Interviewer: The target is a bacterial GIY-YIG domain-containing protein, and the site is a helical face with its neighbouring loops and strands. The binder is a nanobody, with residues numbered sequentially along each chain.

Target: MDKSAIKKAYKHTKQPMGVYRIRNSQNDKVFIGFATDLPARFNRHKAELKFGSHRNSELQGIWNSFGESAFEFEILDVLDHEKNTQASPVEELHVLAEMWFQKLKKTGDSIVYLKNG

Starting nanobody: QVQLQESGGGLVQPGGSLRLSCAASGDISSIIWFGWYRQAPGHQRELVAVKLRGDREFYTESVKGRFTISRDNARKMVYLQMNSLKPEDTAVYYCNAAKYYDPDDDYDLENYWGQGTQVTVSS

Modelled complex:
Amino acid sequence: MDKSAIKKAYKHTKQPMGVYRIRNSQNDKVFIGFATDLPARFNRHKAELKFGSHRNSELQGIWNSFGESAFEFEILDVLDHEKNTQASPVEELHVLAEMWFQKLKKTGDSIVYLKNG
Amino acid sequence: QVQLQESGGGLVQPGGSLRLSCAASGDISSIIWFGWYRQAPGHQRELVAVKLRGDREFYTESVKGRFTISRDNARKMVYLQMNSLKPEDTAVYYCNAAKYYDPDDDYDLENYWGQGTQVTVSS
Repeated sequence: MDKSAIKKAYKHTKQPMGVYRIRNSQNDKVFIGFATDLPARFNRHKAELKFGSHRNSELQGIWNSFGESAFEFEILDVLDHEKNTQASPVEELHVLAEMWFQKLKKTGDSIVYLKNG
Repeated sequence: QVQLQESGGGLVQPGGSLRLSCAASGDISSIIWFGWYRQAPGHQRELVAVKLRGDREFYTESVKGRFTISRDNARKMVYLQMNSLKPEDTAVYYCNAAKYYDPDDDYDLENYWGQGTQVTVSS
């Protein structure tokens, strides 16, 4: 099995979970969320925004006004749940996201917390 | 419904210790975490510590190694042990509890807050 196939199999079987932000490079608006599968969540956001059906009307509006190229999707933190057998990943992600929300509020950015992460 | 009442605040010298208590009443079985927040004059309320229902603990960086959150489920109490206190720890400290607002709306939280207890650290 070559190196490329091994890397692809590894990525396919273990997806990062964590906290992320969607930011508009043209203003200080930042959207914070979390997901148990970060690549899939980013793809879902982009698909919904491109289709015009995103559940967050503020994010959809800004997307429509500035276009995709104005937005950055960034992982802020990755949760290593494999070492924690007692708490659910979603509960830990909520706390991690709250910590990041508080941290980013201190910078003066306009922060929106995304429901359903 | 959950109600929270804080106690244990006061005036303390730098380097001193205080233990904050939070008495919870009502049905706490659905609470996913208890936490402590603080708010200094002219600042936004900030997270200090959280204790999840799996005994996981999270702390803001400025208090790691100095503060310890704990809970006593039998007495419905939550505590914040604060050691090596600094003037920048001066704030009103709020007990917090969170649960999911609607089981069908997975990530929407309902938060409960106490009235707050003043901690003042001054030389």

How do they meet?

Designer: All structures and outcomes here are predictions, not experimental findings. The binder's Trp33, Leu52 and Phe58 gather around target Val95, while its Arg53 and Arg56 pair with target Glu91 and Glu92. Its third binding loop, CDR3, covers target His94.

Interviewer: The first trial combines G54F, F58P, D105A and L109Q. Does it outperform the start?

Designer: No, it is predicted to underperform badly. Binder Phe58 originally rests on target Val95 and Met99, and binder Leu109 on target His94. Losing that hydrophobic cover may hurt, but the variant has no reliable pose, and no replacement can be singled out.

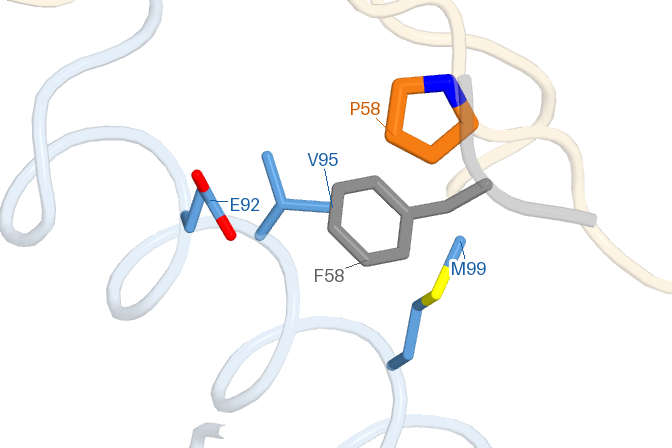
F58P is shown near target Glu92, Val95 and Met99, with the old side chain gray, the new one orange and target residues blue. Throughout, dashed lines are the polar contacts of just the one model drawn; only those that persist from model to model count as bonds in the text.

Interviewer: What happens to binding with R56K?

Designer: Predicted binding falls sharply. Arg56, in CDR2, forms a salt bridge with target Glu92. Lysine keeps the positive charge, yet the variant cannot be placed with confidence. The contacts don't explain so large a drop.

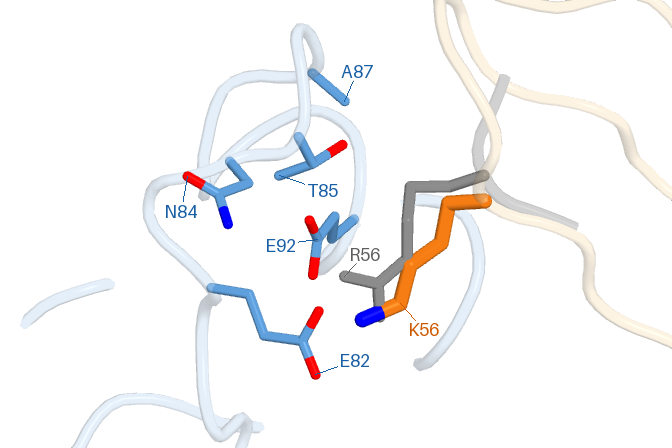
R56K is shown near target Glu82, Ala87 and Glu92.

Interviewer: I32V, R56N, Y100D and D106E: tighter, looser or the same?

Designer: Much looser in the prediction, with no dependable pose. The binder gives up Arg56's charge beside target Glu92 and the Tyr100 side chain that hydrogen-bonds to target His94. Extra negative charge may also suit this acidic helix poorly.

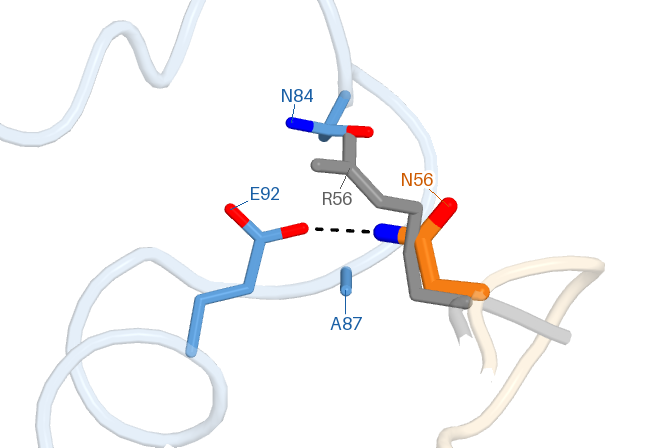
R56N is shown near target Asn84, Ala87 and Glu92.

Interviewer: Does A98K improve binding?

Designer: Yes, predicted binding improves, making this the running best. Neither alanine nor lysine at this CDR3 position touches the target steadily, so the effect is probably indirect. Binder Asp106 gains contact with target Val90 and a backbone hydrogen bond to target His94, and binder Leu47 reaches target Glu98. Some contacts go, including binder Tyr37's hydrogen bond to that glutamate.

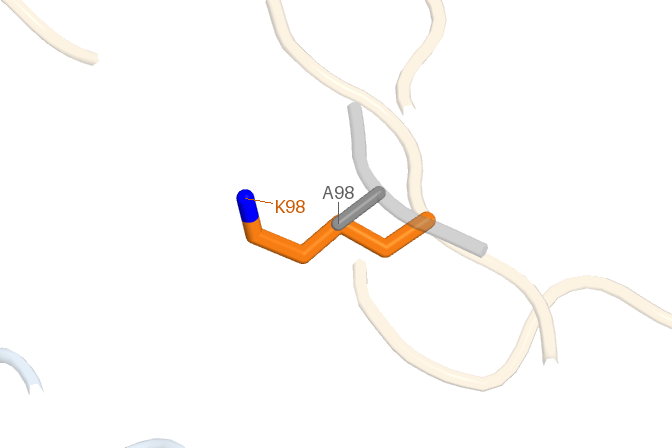
A98K is shown with no target residue close enough to draw.

Interviewer: Do R53I, Y100R, Y107Q and L109S give the target a stronger partner?

Designer: No, a far weaker one is predicted, and its placement is uncertain. In the running best, binder Arg53 pairs with target Glu91, while binder Tyr107 lies against target Phe34 and hydrogen-bonds to target Arg41. Removing that charge and ring, along with the leucine on target His94, plausibly strips away too much.

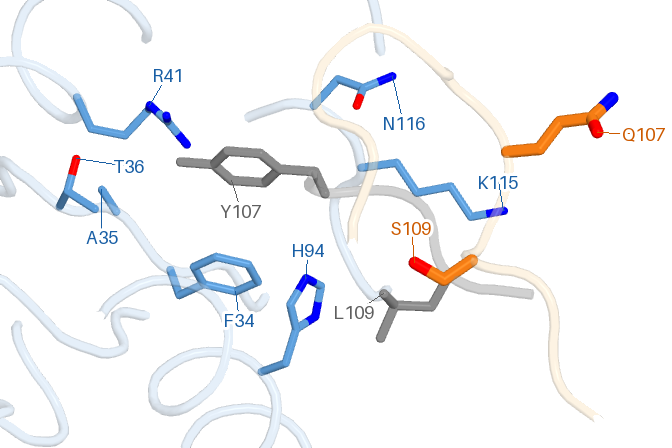
Y107Q and L109S are overlaid on the earlier pose near target Phe34, Arg41 and His94.

Interviewer: Is the set I32G, L52Y, Y100S and Y107F harmful or helpful?

Designer: Very harmful, as modelled. Binder Ile32 touches target Glu91, and binder Leu52 nestles among target Ala87, Glu91, Glu92 and Val95. Glycine could leave a gap at the first spot and tyrosine could crowd the second, though there is no trustworthy pose to check.

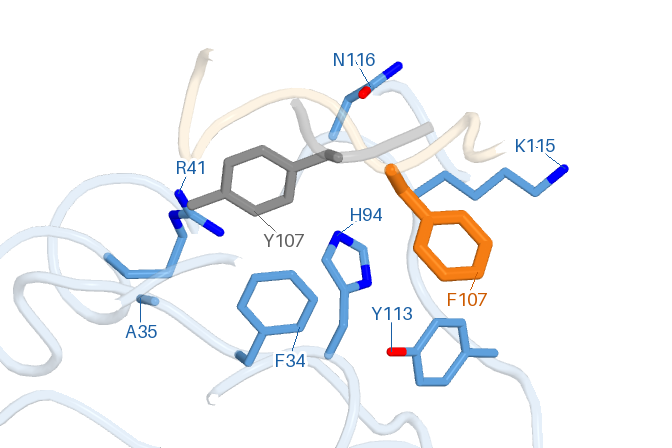
Y107F is overlaid on the earlier pose near target Phe34, Arg41 and Asn116.

Interviewer: Does a variant with G54S, F58P, D106N and L109V outperform the running best?

Designer: No, it is predicted to fall far short. Binder Pro58 still touches target Val95 and Met99, and binder Asn106 keeps the backbone bond to target His94, but the shorter Val109 only grazes that histidine. The binder's unchanged Leu52 loses its hold on target Ala87, Glu91 and Val95, suggesting that CDR2 shifts.

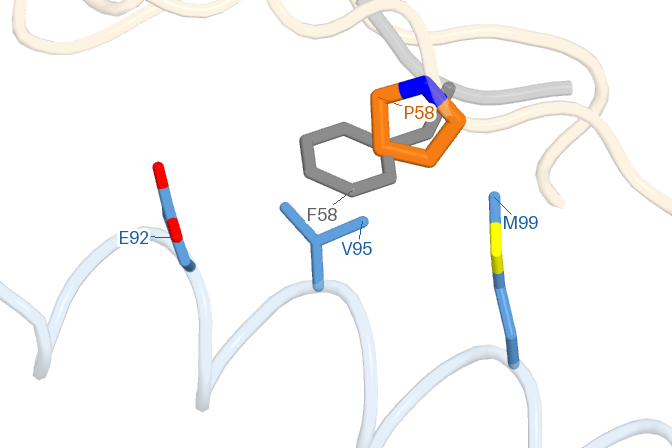
F58P is shown near target Glu92, Val95 and Met99.

Interviewer: What does L52Y do alone?

Designer: Computed binding drops steeply, and no clear pose emerges. This replacement is therefore damaging even without its earlier companions. Leucine fits between target Ala87, Glu91, Glu92 and Val95, where a longer, rigid ring probably lacks room.

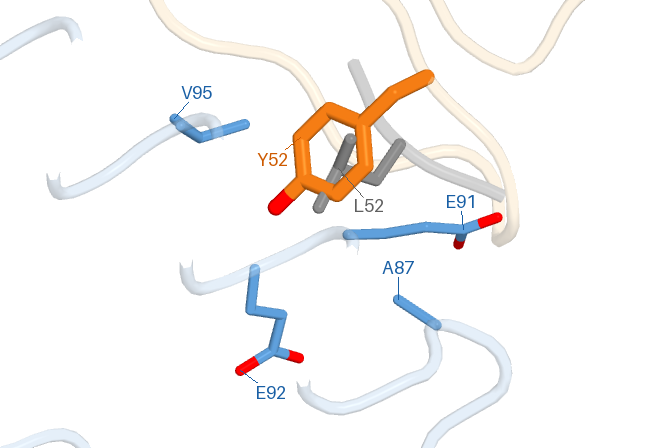
L52Y is shown near target Ala87, Glu91, Glu92 and Val95.

Interviewer: What is the verdict on D108W?

Designer: Far looser, by prediction. Binder Asp108 only brushes target Lys115 in the running best, and the tryptophan variant has no settled placement. That light contact doesn't account for the loss, though a bulky ring might disturb CDR3.

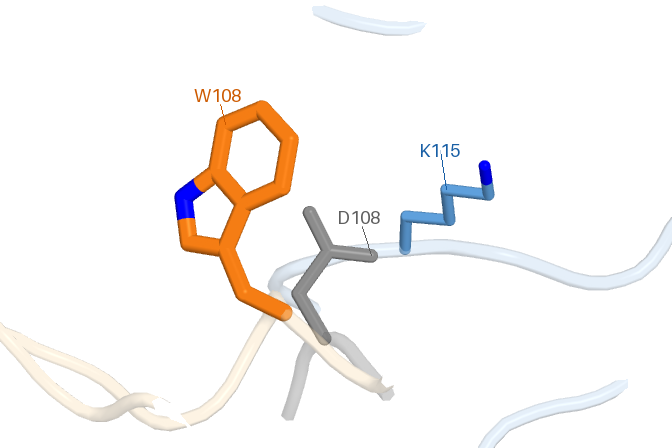
D108W is overlaid on the earlier pose near target Lys115.

Interviewer: Does binding improve with D105L and L109N?

Designer: No, modelled binding declines greatly, leaving the pose unresolved. Binder Asp105 skims target Asn116, while binder Leu109 leans on target His94. Either making the first hydrophobic or making the second polar could be responsible.

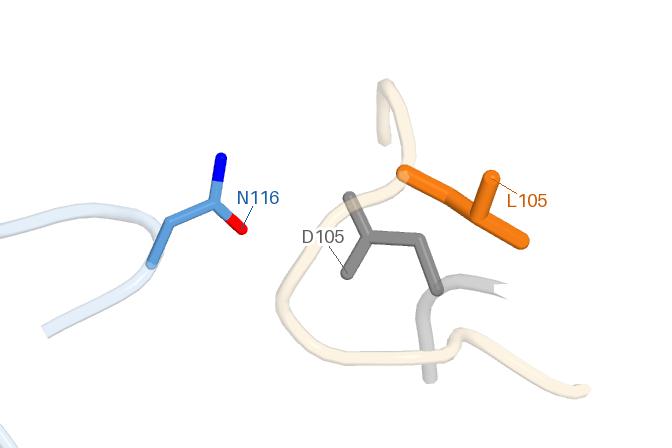
D105L is overlaid on the earlier pose near target Asn116.

Interviewer: Do W33R and R56A make a stronger partner?

Designer: Yes, a stronger one is predicted, and both join A98K in the running best. In CDR1, Trp33 lies against target His94, Val95 and Glu98. Arginine keeps the valine contact and forms a salt bridge with the glutamate, to which binder Tyr37 hydrogen-bonds again. Binder Leu47 adds a backbone bond to target Gln102. These gains seem to outweigh the lost bridge between binder position 56 and target Glu92.

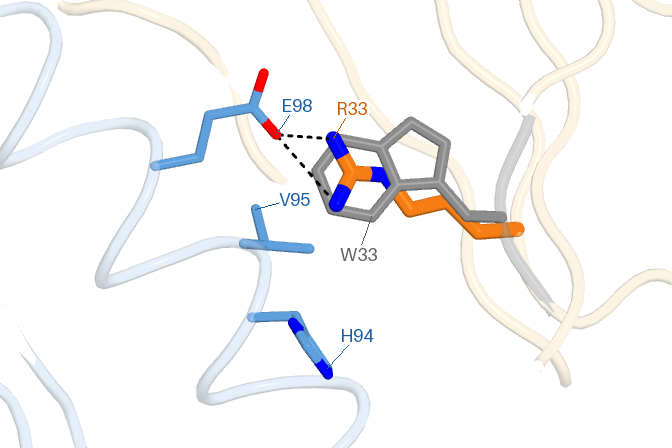
W33R is shown near target His94, Val95 and Glu98.

Interviewer: Do G54R, Y100F, Y107R and D108V help or harm the complex?

Designer: They harm it severely in the prediction, which offers no credible pose. Of these binder positions, Tyr107 is the most engaged, meeting target Phe34, Arg41 and Asn116. An arginine there might repel the target's arginine, but the other replacements could contribute.

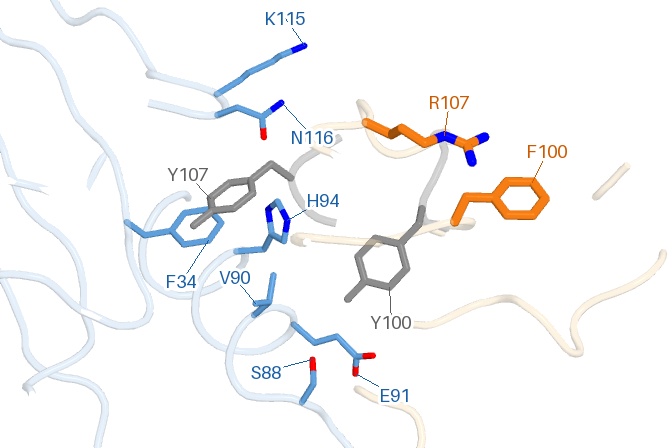
Y107R and Y100F are overlaid on the earlier pose near target Phe34, Glu91 and His94.

Interviewer: Does the combination I32N, A56R, D102I and E110D outperform the running best?

Designer: It does, by prediction, and all four are carried forward. Binder Asn32 touches target Glu91 as isoleucine does, but its amide adds a hydrogen bond. Binder Arg56 restores the salt bridge to target Glu92. Binder positions 102 and 110 have no steady contact before or after, yet CDR3 rearranges: its Tyr100 settles against target Glu91 and His94, hydrogen-bonding to the latter, while its Asp106 and Tyr107 lose their bonds to target His94 and Arg41, respectively. The credit belongs to the set.

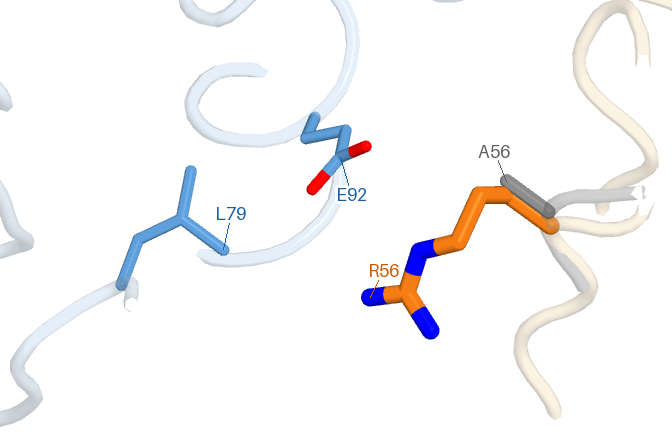
A56R is shown near target Leu79 and Glu92.

Interviewer: What happens with Y107F alone?

Designer: Predicted binding stays about level, so tyrosine remains. Phenylalanine loses the hydrogen bond to target His94 and the contact with target Asn116, but still sits against target Phe34, Val90 and His94. The ring appears to matter more than the hydroxyl, although binder Ile102 may compensate by reaching target Val90 and Glu91.

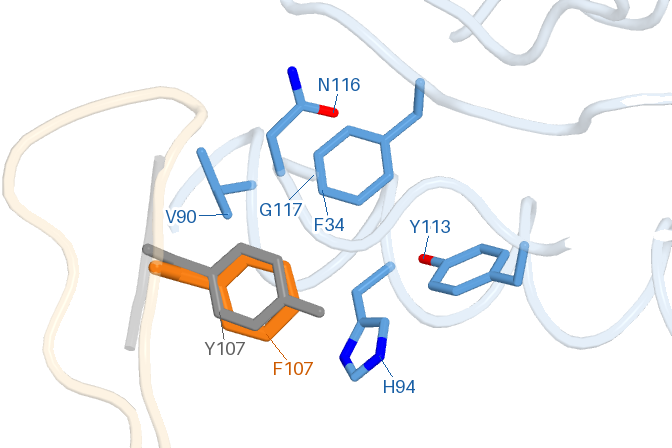
Y107F is shown near target Phe34, Val90 and His94.

Interviewer: R56Y with P103Y: tighter, looser or the same?

Designer: Much the same, as computed, and neither is kept. Binder Tyr56 lies on target Glu92 and Val95, perhaps making up for the salt bridge, while the binder's Leu52 and Phe58 each lose some contact. Binder position 103 goes from grazing target Ser88 and Val90 to no steady contact.

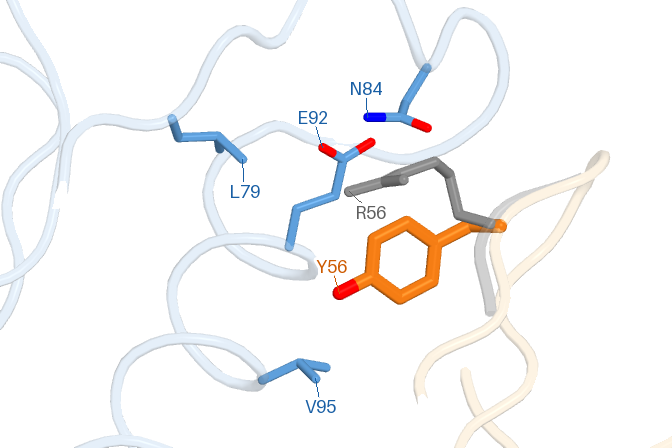
R56Y is shown near target Glu92 and Val95.

Interviewer: Is binding improved by L52F, G54F, R56K and D106T?

Designer: No, it is predicted to decline heavily, with no reliable pose. An aromatic ring again displaces the binder's snug Leu52, and lysine again replaces the arginine paired with target Glu92. Both echo damaging single replacements, although this trial isolates neither.

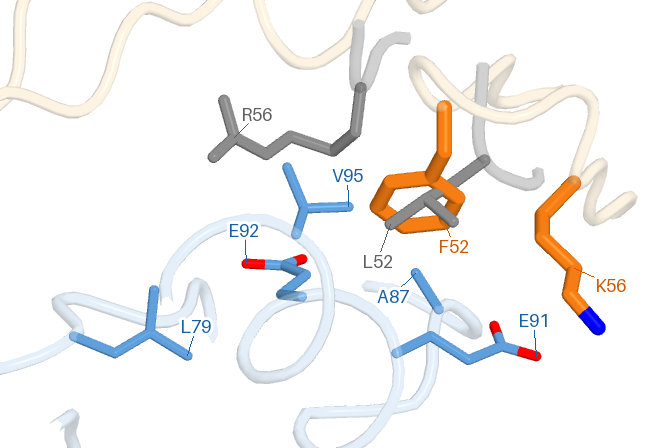
L52F and R56K are shown near target Ala87, Glu91, Glu92 and Val95.

Interviewer: Does Y59V give the target a stronger partner?

Designer: No, a roughly equivalent one is expected, so the running best stands. Either side chain only brushes target Met99, which may explain the tolerance. Binder Thr60 loses its hydrogen bond to target Gln102 at little apparent cost.

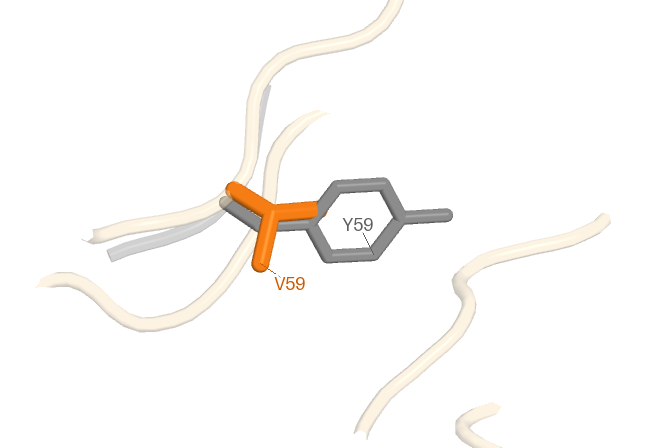
Y59V is shown with no target residue close enough to draw.

Interviewer: Which design is best overall?

Designer: The one carrying I32N, W33R, A98K, D102I and E110D. It is predicted to bind far better than the start, with a confidently modelled interface.

Final nanobody: QVQLQESGGGLVQPGGSLRLSCAASGDISSINRFGWYRQAPGHQRELVAVKLRGDREFYTESVKGRFTISRDNARKMVYLQMNSLKPEDTAVYYCNAKKYYIPDDDYDLDNYWGQGTQVTVSS

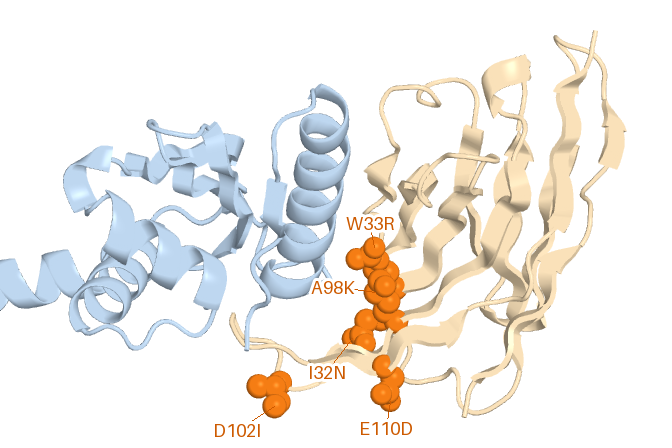
The final complex is shown with the target pale blue, the binder pale orange and side chains that differ from the start as orange spheres.

Interviewer: What does this target want from a binder?

Designer: The predictions favor hydrogen-bond donors and positive charges facing the helix's glutamates. The binder's Asn32 and Arg53 meet target Glu91, its Arg56 meets target Glu92, and its Arg33 and Tyr37 meet target Glu98. Charge alone is an incomplete guide: at binder position 56, lysine fares badly, while alanine and tyrosine are tolerated alongside other replacements.

They also favor hydrophobic cover over target Val95 and Met99, supplied by the binder's Val50, Leu52 and Phe58. In CDR3, the rings of Tyr100 and Tyr107 sit against target His94, and Lys98 seems to help indirectly. In the final design, binder Asp105 also pairs with target Arg41 and hydrogen-bonds to target Thr36.

The clearest things to avoid in the binder are tyrosine at 52, lysine at 56 and tryptophan at 108, each predicted to be very damaging alone. Proline at 58, a non-aromatic residue at 107 and replacements of Tyr100 or Leu109 also look unfavorable, but that evidence comes only from combinations.